The site on this DUF302 domain-containing protein from Rhodobacterales posed a mixed chemical problem. Its largely helical surface interspersed small and branched nonpolar residues with glutamates and amides, so a binder had to cover hydrophobic patches without stranding polar groups away from water.

Target sequence: MIRTLATIGAFALSGVAAQAQDAATVPFDGDVEDAAFAVETAIVNQGLVIDFVSHVGEMLTRTGADLGLGPSPVGEGAQIFVFCSAAVSREVMEANPMNVAHCPYGIFVAQIDGETLVGRRVYDDASMAPVNALLEGIIAEATE

Starting nanobody (VHH), numbered sequentially: EVQLVESGGGLVQAGGSLRLSCVASGITLSRKGMAWYRQPPGNERDWVATIGAFEKYYADSVKGRFTVSRDNAKNTLYLQMNSLEPEDTATYYCWDIFNDIWGQGTLVTVSS

Folding the sequences together gives this model.
């Protein structure tokens, strides 16, 4: 009589939701308003034009109150800076015209789990490598 | 004036190695997004490798064989090319992503 011990390994589902692998963040030493100013300054210092700023934190705060939900999961001050680069956009769209789907580019500032973060989308497509590097350079300047 | 000058190209047998350099003047390369591209004879320009502030990116065809790096003290971008194949024959260019400046190129010829 052989006892088969099925060891069901307890999968400790960590309470951390799987973060989308298409985002990367750097901690910022300061509050979210300081991070927003640093990001804006870094974009402008590169000669780039900010097309739009999404005030996503204010929107989530306002709509959360209207719907009886909790506070913004990314903080009240979360913002996304939306901008273009003509040279980088030309290069990546000539390599693959469907990269138009990834334009314009964005850098966000948020407060998540008590940490102020500066972040961007990560593009896995090889033809988008120049955009990854552009965003990294702006974030590096903003967080220095 | 910002300029990029590539060097280190030449003739090499398949399986060999070369190290390309891209020397920048008029700008500091530290943390700048920089890339290597190549144009095979009679073909379109192909992306090879990119070095960002935090990450490095490689085309599938060169992954594991080529390494991009930079030396901030020398203001120089490098491409170490190992296990070269005849398909790697091309003129290699460096690109300063932020300033949209290209070098003039250096020719690499890989013989079988």
């Amino acid at each position: 009589m052989i006892r088969t011990l099925a060891t069901i390994g307890a999968f400790a589902l960590s309470g951390v939701a799987a973060q989308a692998q298409d985002a990367a963040t750097v901690p910022f030493d300061g509050d979210v308003e300081d991070a927003a100013f640093a990001v804006e300054t870094a974009i402008v210092n590169q000669g780039l034009v900010i097309d739009f700023v999404s005030h996503v934190g204010e929107m989530l705060t306002r709509t959360g109150a209207d719907l009886g939900l909790g506070p913004s999961p990314v903080g009240e001050g979360a913002q996304i800076f939306v901008f273009c680069s003509a040279a980088v956009s030309r290069e990546v769209m000539e390599a693959n015209p469907m990269n138009v789907a990834h334009c314009p580019y964005g850098i966000f500032v948020a407060q998540i789990d008590g940490e102020t973060l500066v972040g961007r989308r990560v593009y896995d497509d090889a033809s988008m490598a120049p955009v990854n590097a552009l965003l990294e350079g702006i974030i590096a300047e903003a967080t220095e | 004036e910002v300029q990029l000058v590539e060097s280190g190209g030449g003739l090499v047998q398949a399986g060999g190695s070369l190290r390309l350099s891209c020397v920048a003047s008029g700008i500091t390369l530290s943390r700048k997004g920089m890339a290597w591209y190549r144009q095979p004879p009679g073909n379109e320009r192909d992306w090879v490798a990119t070095i960002g502030a935090f990450e490095k990116y490689y085309a599938d065809s060169v992954k594991g064989r080529f390494t991009v790096s930079r030396d901030n003290a020398k203001n120089t971008l490098y491409l170490q090319m190992n296990s070269l194949e005849p398909e790697d024959t091309a003129t290699y260019y460096c690109w300063d992503i932020f300033n949209d400046i290209w070098g003039q190129g250096t020719l690499v010829t890989v013989s079988s």

Nothing was measured in a lab: all structures were predicted, and each outcome was judged from the modelled interface. Mutations were made in the binder, each time on the best sequence so far, called the working design.

## Variant 1: G52D+F98P

G52 in CDR2 had grazed target A133 and E136, while F98 in CDR3 lay against target Q46 and G137. The variant ranked far worse and was dropped. No reliable pose emerged, but aspartate may have repelled target E136, and proline may have distorted CDR3.

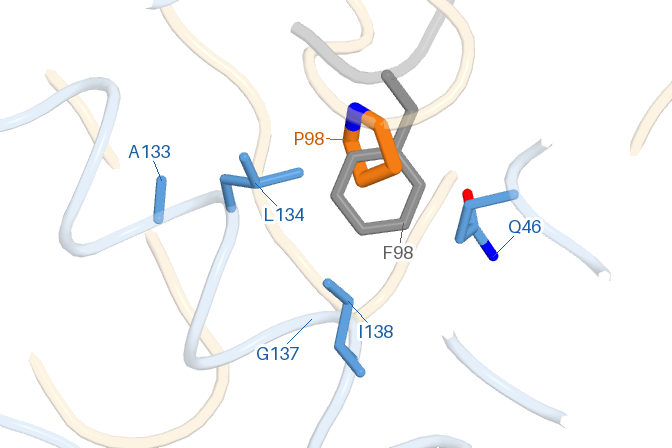
F98P is shown with the old side chain gray, the new one orange, and target residues, including Q46 and G137, blue. Dashes in these pictures mark polar contacts in a single prediction; the text counts only contacts that most of the models share.

## Variant 2: K32D+G52V

K32 in CDR1 had lacked a stable contact, and G52 sat just within reach of target A133 and E136. This pair came out far behind in the prediction. The binder could not be placed confidently; possibly position 52 had little room for any side chain.

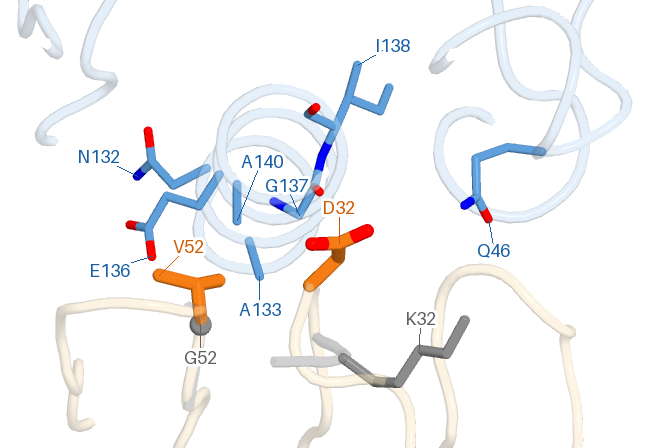
K32D+G52V is overlaid on the earlier pose near target Q46, A133 and E136.

## Variant 3: F54K+D100N

F54 in CDR2 had covered target V26, E136 and A140, and D100 in CDR3 touched target A87. Predicted affinity was far lower. No dependable pose was found, perhaps because lysine was a poor substitute for a ring on a mostly nonpolar patch.

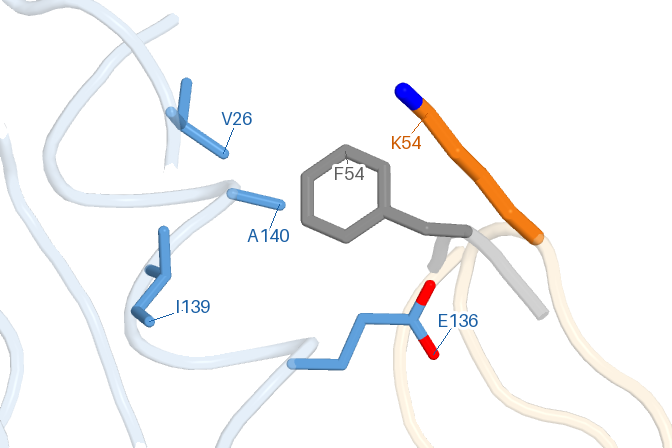
F54K is shown with target V26, E136, I139 and A140.

## Variant 4: E55K+F98H

E55 in CDR2 had hydrogen-bonded through its backbone to target E136, and F98 rested on target Q46 and G137. The variant heavily underperformed in silico. Lysine near a glutamate might have seemed attractive, but without a credible pose, contacts could not explain the result.

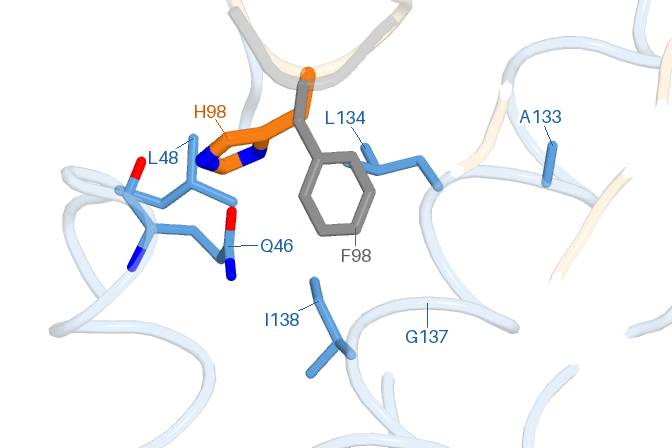
F98H is overlaid on the earlier pose beside target Q46, L134 and G137.

## Variant 5: R31P+G52D

R31 in CDR1 had formed a salt bridge with target E144, while G52 skimmed target A133 and E136. The mutations were predicted to be severely damaging, so the start remained the working design. The pose was uncertain, although removing a positive charge and adding a negative one plausibly suited this acidic stretch badly.

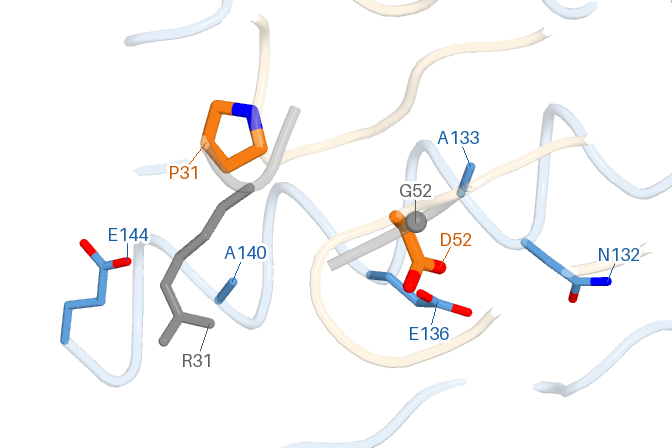
R31P+G52D is overlaid on the earlier pose near target A133, E136 and E144.

## Variant 6: K32Y+F98N

K32 had no regular partner, and the F98 ring leaned on target Q46 and G137. The variant came out ahead in the prediction and became the working design.

N98 hydrogen-bonded to target Q46 and the backbone of target L134, while Y32 only brushed target Q46 and E141. Binder R31 also gained contact with target E141, and binder I97 with target L134. The small amide probably satisfied polar groups that phenylalanine could only cover, though neither mutation was tested alone.

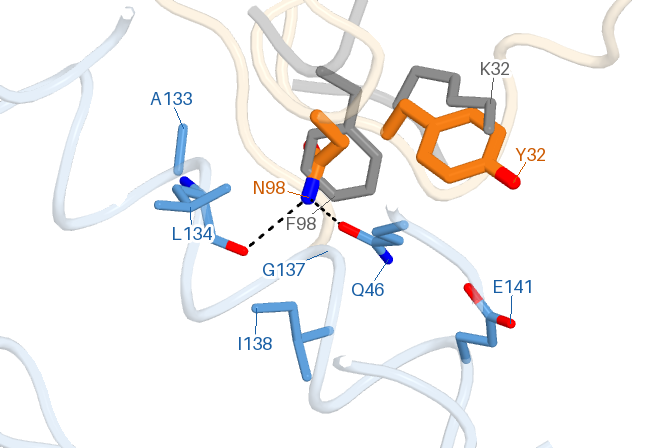
K32Y+F98N is shown with target Q46, L134 and E141.

## Variant 7: R31N+T50Y

R31 had touched target E141 and paired with target E144; T50 in CDR2 sat on target A129. The variant ranked worse and was set aside.

N31 reached only target A140. Y50 spread across target A129 and P130, but framework W47 lost target A126 and A129, and framework R45 lost its salt bridge to target E91. The missing charge pairs, or crowding by tyrosine, could have been responsible.

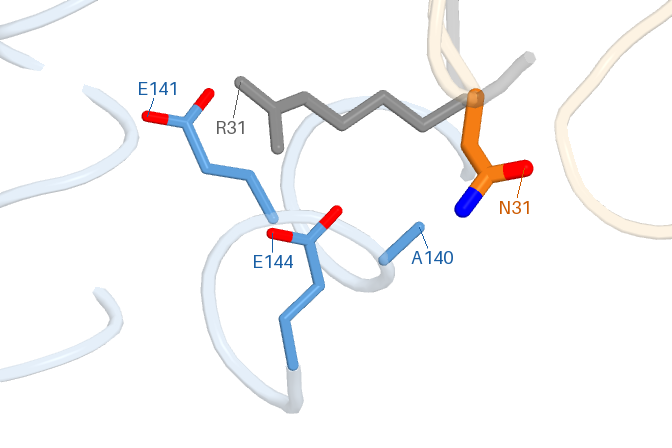
R31N is shown beside target A140, E141 and E144.

## Variant 8: A53S+F54I

A53 in CDR2 had rested against target E136, and F54 spanned target V26, E136, I139 and A140. Predicted affinity was lower, and neither mutation was kept. Both positions retained backbone hydrogen bonds to target E136 but lost their packing, suggesting that a branched hydrophobic side chain could not replace a broad ring.

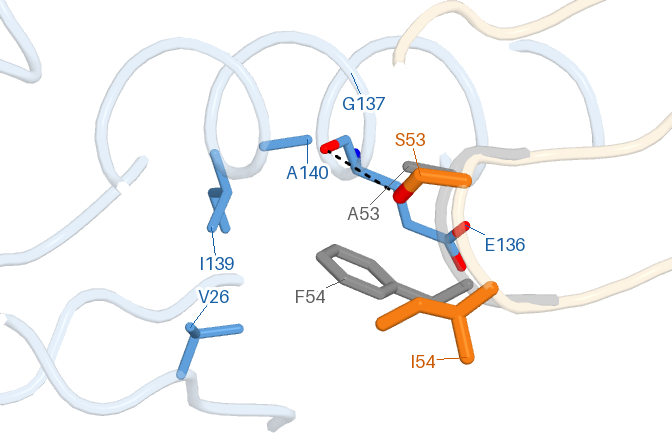
A53S+F54I is shown with target V26, E136, I139 and A140.

## Variant 9: F54W+E55D

F54 had occupied that same patch, with E55 lying against target E136. This pair outperformed the working design in silico and was carried forward.

W54 kept all the phenylalanine's partners, and binder R31 gained target A140. D55 preserved the backbone hydrogen bond to target E136, although their negative charges sat close together. The larger ring may have covered the patch more fully, but its contribution could not be separated from that of D55.

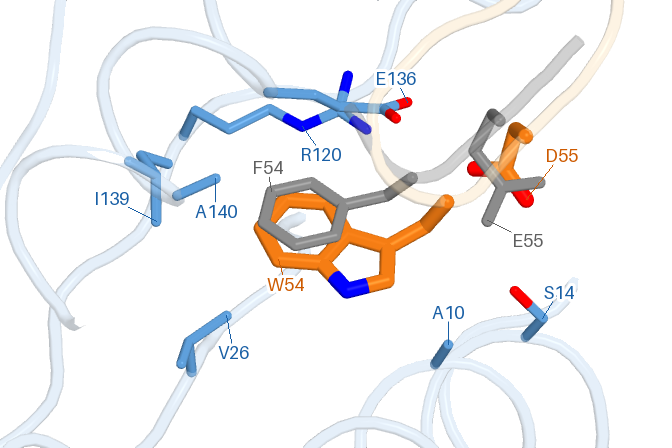
F54W+E55D is shown with target V26, R120, E136, I139 and A140.

## Variant 10: R31S+I97T

R31 had stretched along target A140 and E141 to its salt bridge with E144; I97 in CDR3 contacted target P130 and L134. The variant ranked far worse and was discarded.

S31 made no lasting contact, and T97 merely grazed target V88. Binder Y32 gained target G137, but binder N98 lost its packing and its bond to the target L134 backbone. Shorter, polar side chains apparently left both loops less well supported.

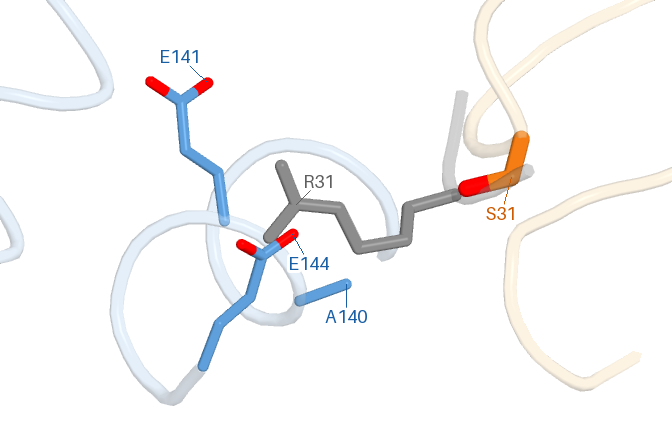
R31S is shown near target A140, E141 and E144.

## Variant 11: R31P+N98Y

R31 had supplied the salt bridge to target E144, and N98 the hydrogen bonds to target Q46 and L134. In the prediction, the variant fell far behind.

P31 only skimmed target G137 and A140. Y98 touched target Q46 and bonded to the backbone of target N45, while binder I97 lost target L134. The new bond seemingly could not make up for the polar interactions surrendered.

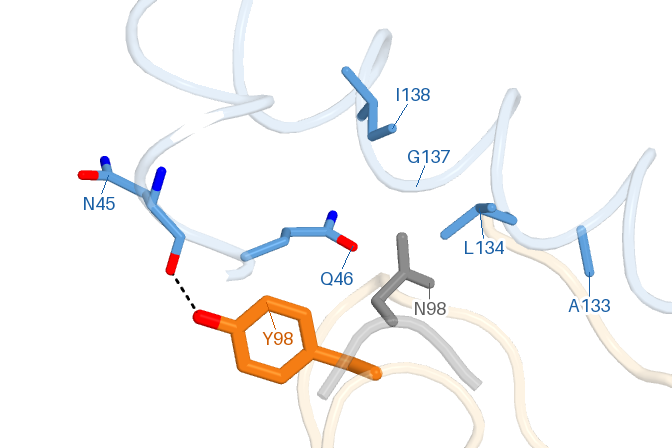
N98Y is shown with target N45, Q46 and L134.

## Variant 12: S30Q+Y57F

S30 in CDR1 had no consistent contact; Y57 in CDR2 lay on target A129 and N132 and hydrogen-bonded to target E136. Predicted affinity was higher, and both mutations joined the working design.

F57 kept the packing without the hydrogen bond, Q30 found no steady partner, and framework W102 lost contact with target E91. The hydroxyl appeared dispensable, but the contacts did not explain the gain.

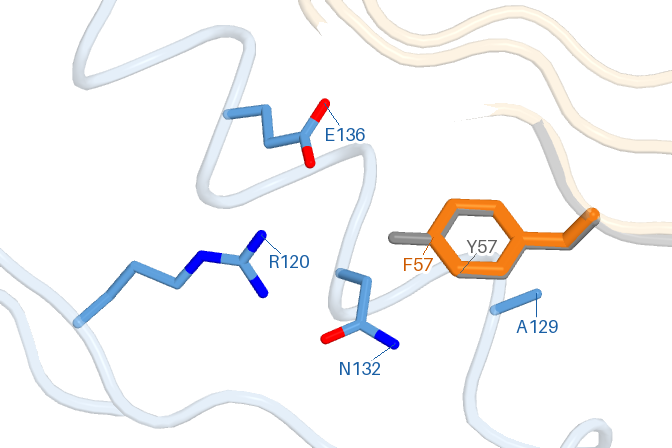
Y57F is shown beside target R120, A129, N132 and E136.

## Variant 13: W54K+N98F

W54 had covered target V26, E136, I139 and A140, while N98 nestled against target Q46, L134 and G137. The combination was predicted to be highly damaging and was dropped. No trustworthy pose resulted. Since the start had accommodated F98, suspicion fell more on K54, although losing the amide probably mattered too.

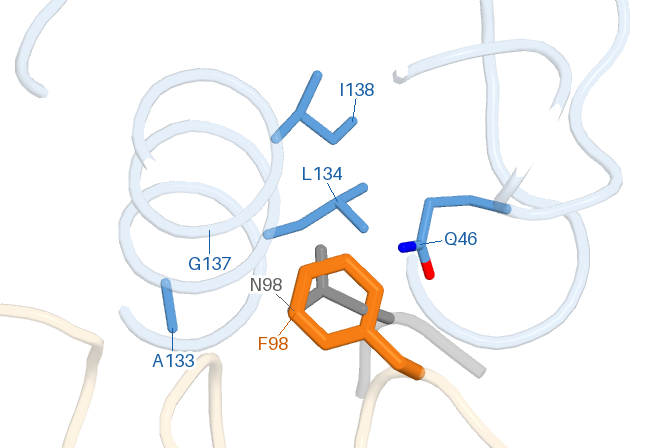
N98F is shown with target Q46, L134 and G137.

## Variant 14: N98M+D100W

N98 had bonded to target Q46 and L134, and D100 rested on target A87. The variant underperformed in silico by a wide margin.

M98 contacted target L48 and L134 without hydrogen bonds, and W100 stayed on target A87. Binder Y32 gained contacts, including a bond to target Q46, but binder R45 lost its salt bridge and binder W95 lost target A87 and V88. The bulkier CDR3 may have shifted the binder off that helix.

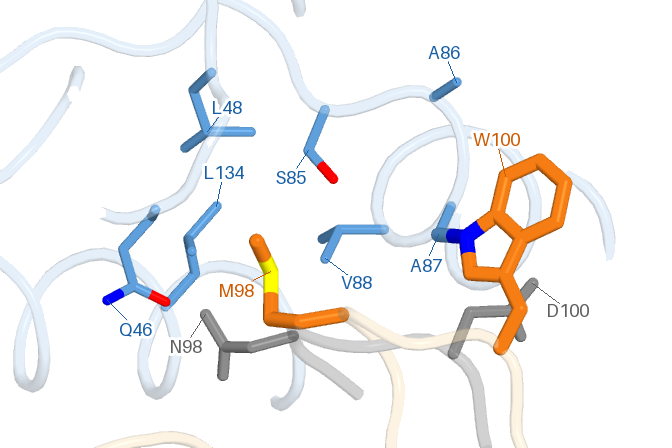
N98M+D100W is shown near target Q46, L48, A87 and L134, with the old binder overlaid on the new pose.

## Variant 15: Y32W+I97D

Y32 had lightly touched target Q46, G137 and E141, while I97 sat against target P130 and L134. This variant ranked far worse, leaving the working design unchanged.

W32 met target Q46, D97 moved to target V88, and framework Y37 bonded to target E91. However, binder R45 lost its salt bridge and binder N98 lost target L134. As with threonine, a polar residue at 97 probably suited the nonpolar patch poorly and unsettled its neighbor.

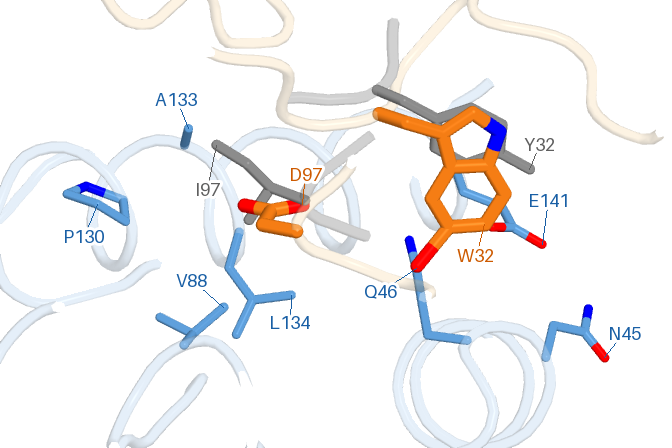
Y32W+I97D is shown with target Q46, V88, P130 and L134.

## The final design and what the predictions favored

The best design carried S30Q+K32Y+F54W+E55D+Y57F+F98N. It ranked far better than the start and had a confidently predicted interface.

Final sequence: EVQLVESGGGLVQAGGSLRLSCVASGITLQRYGMAWYRQPPGNERDWVATIGAWDKFYADSVKGRFTVSRDNAKNTLYLQMNSLEPEDTATYYCWDINNDIWGQGTLVTVSS

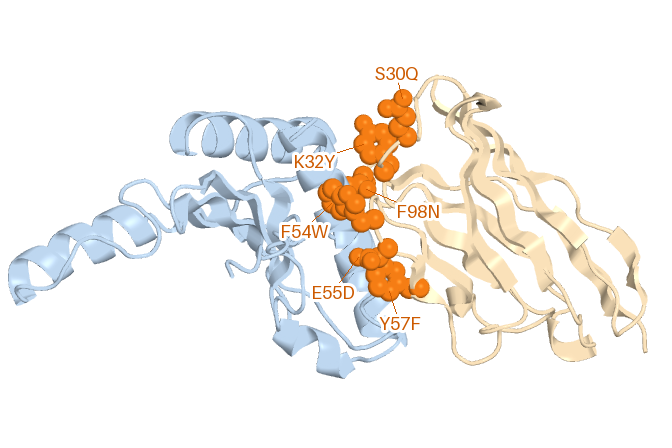
The final complex is shown with the target pale blue, the binder pale orange, and side chains differing from the start as orange spheres.

Because mutations came in pairs, preferences at single positions remained inferences. In CDR2, the predictions favored a broad aromatic at 54 over target V26, I139 and A140, backbone hydrogen bonds from 53–55 to target E136, and a ring at 57 against target A129 and N132. In the final model, binder D55 also formed a salt bridge with target R120.

In CDR3, they favored hydrophobic I97 on target P130 and L134, beside a small amide at 98 bonding to target Q46 and the L134 backbone. Binder W95, never varied, covered target A87, V88, E91 and P130. Binder arginines at 31 and 45 paired with target E144 and E91, respectively.

The predictions argued against replacing binder R31 or G52, placing lysine or isoleucine at 54, making 97 polar, or exchanging N98 for a larger, more hydrophobic side chain.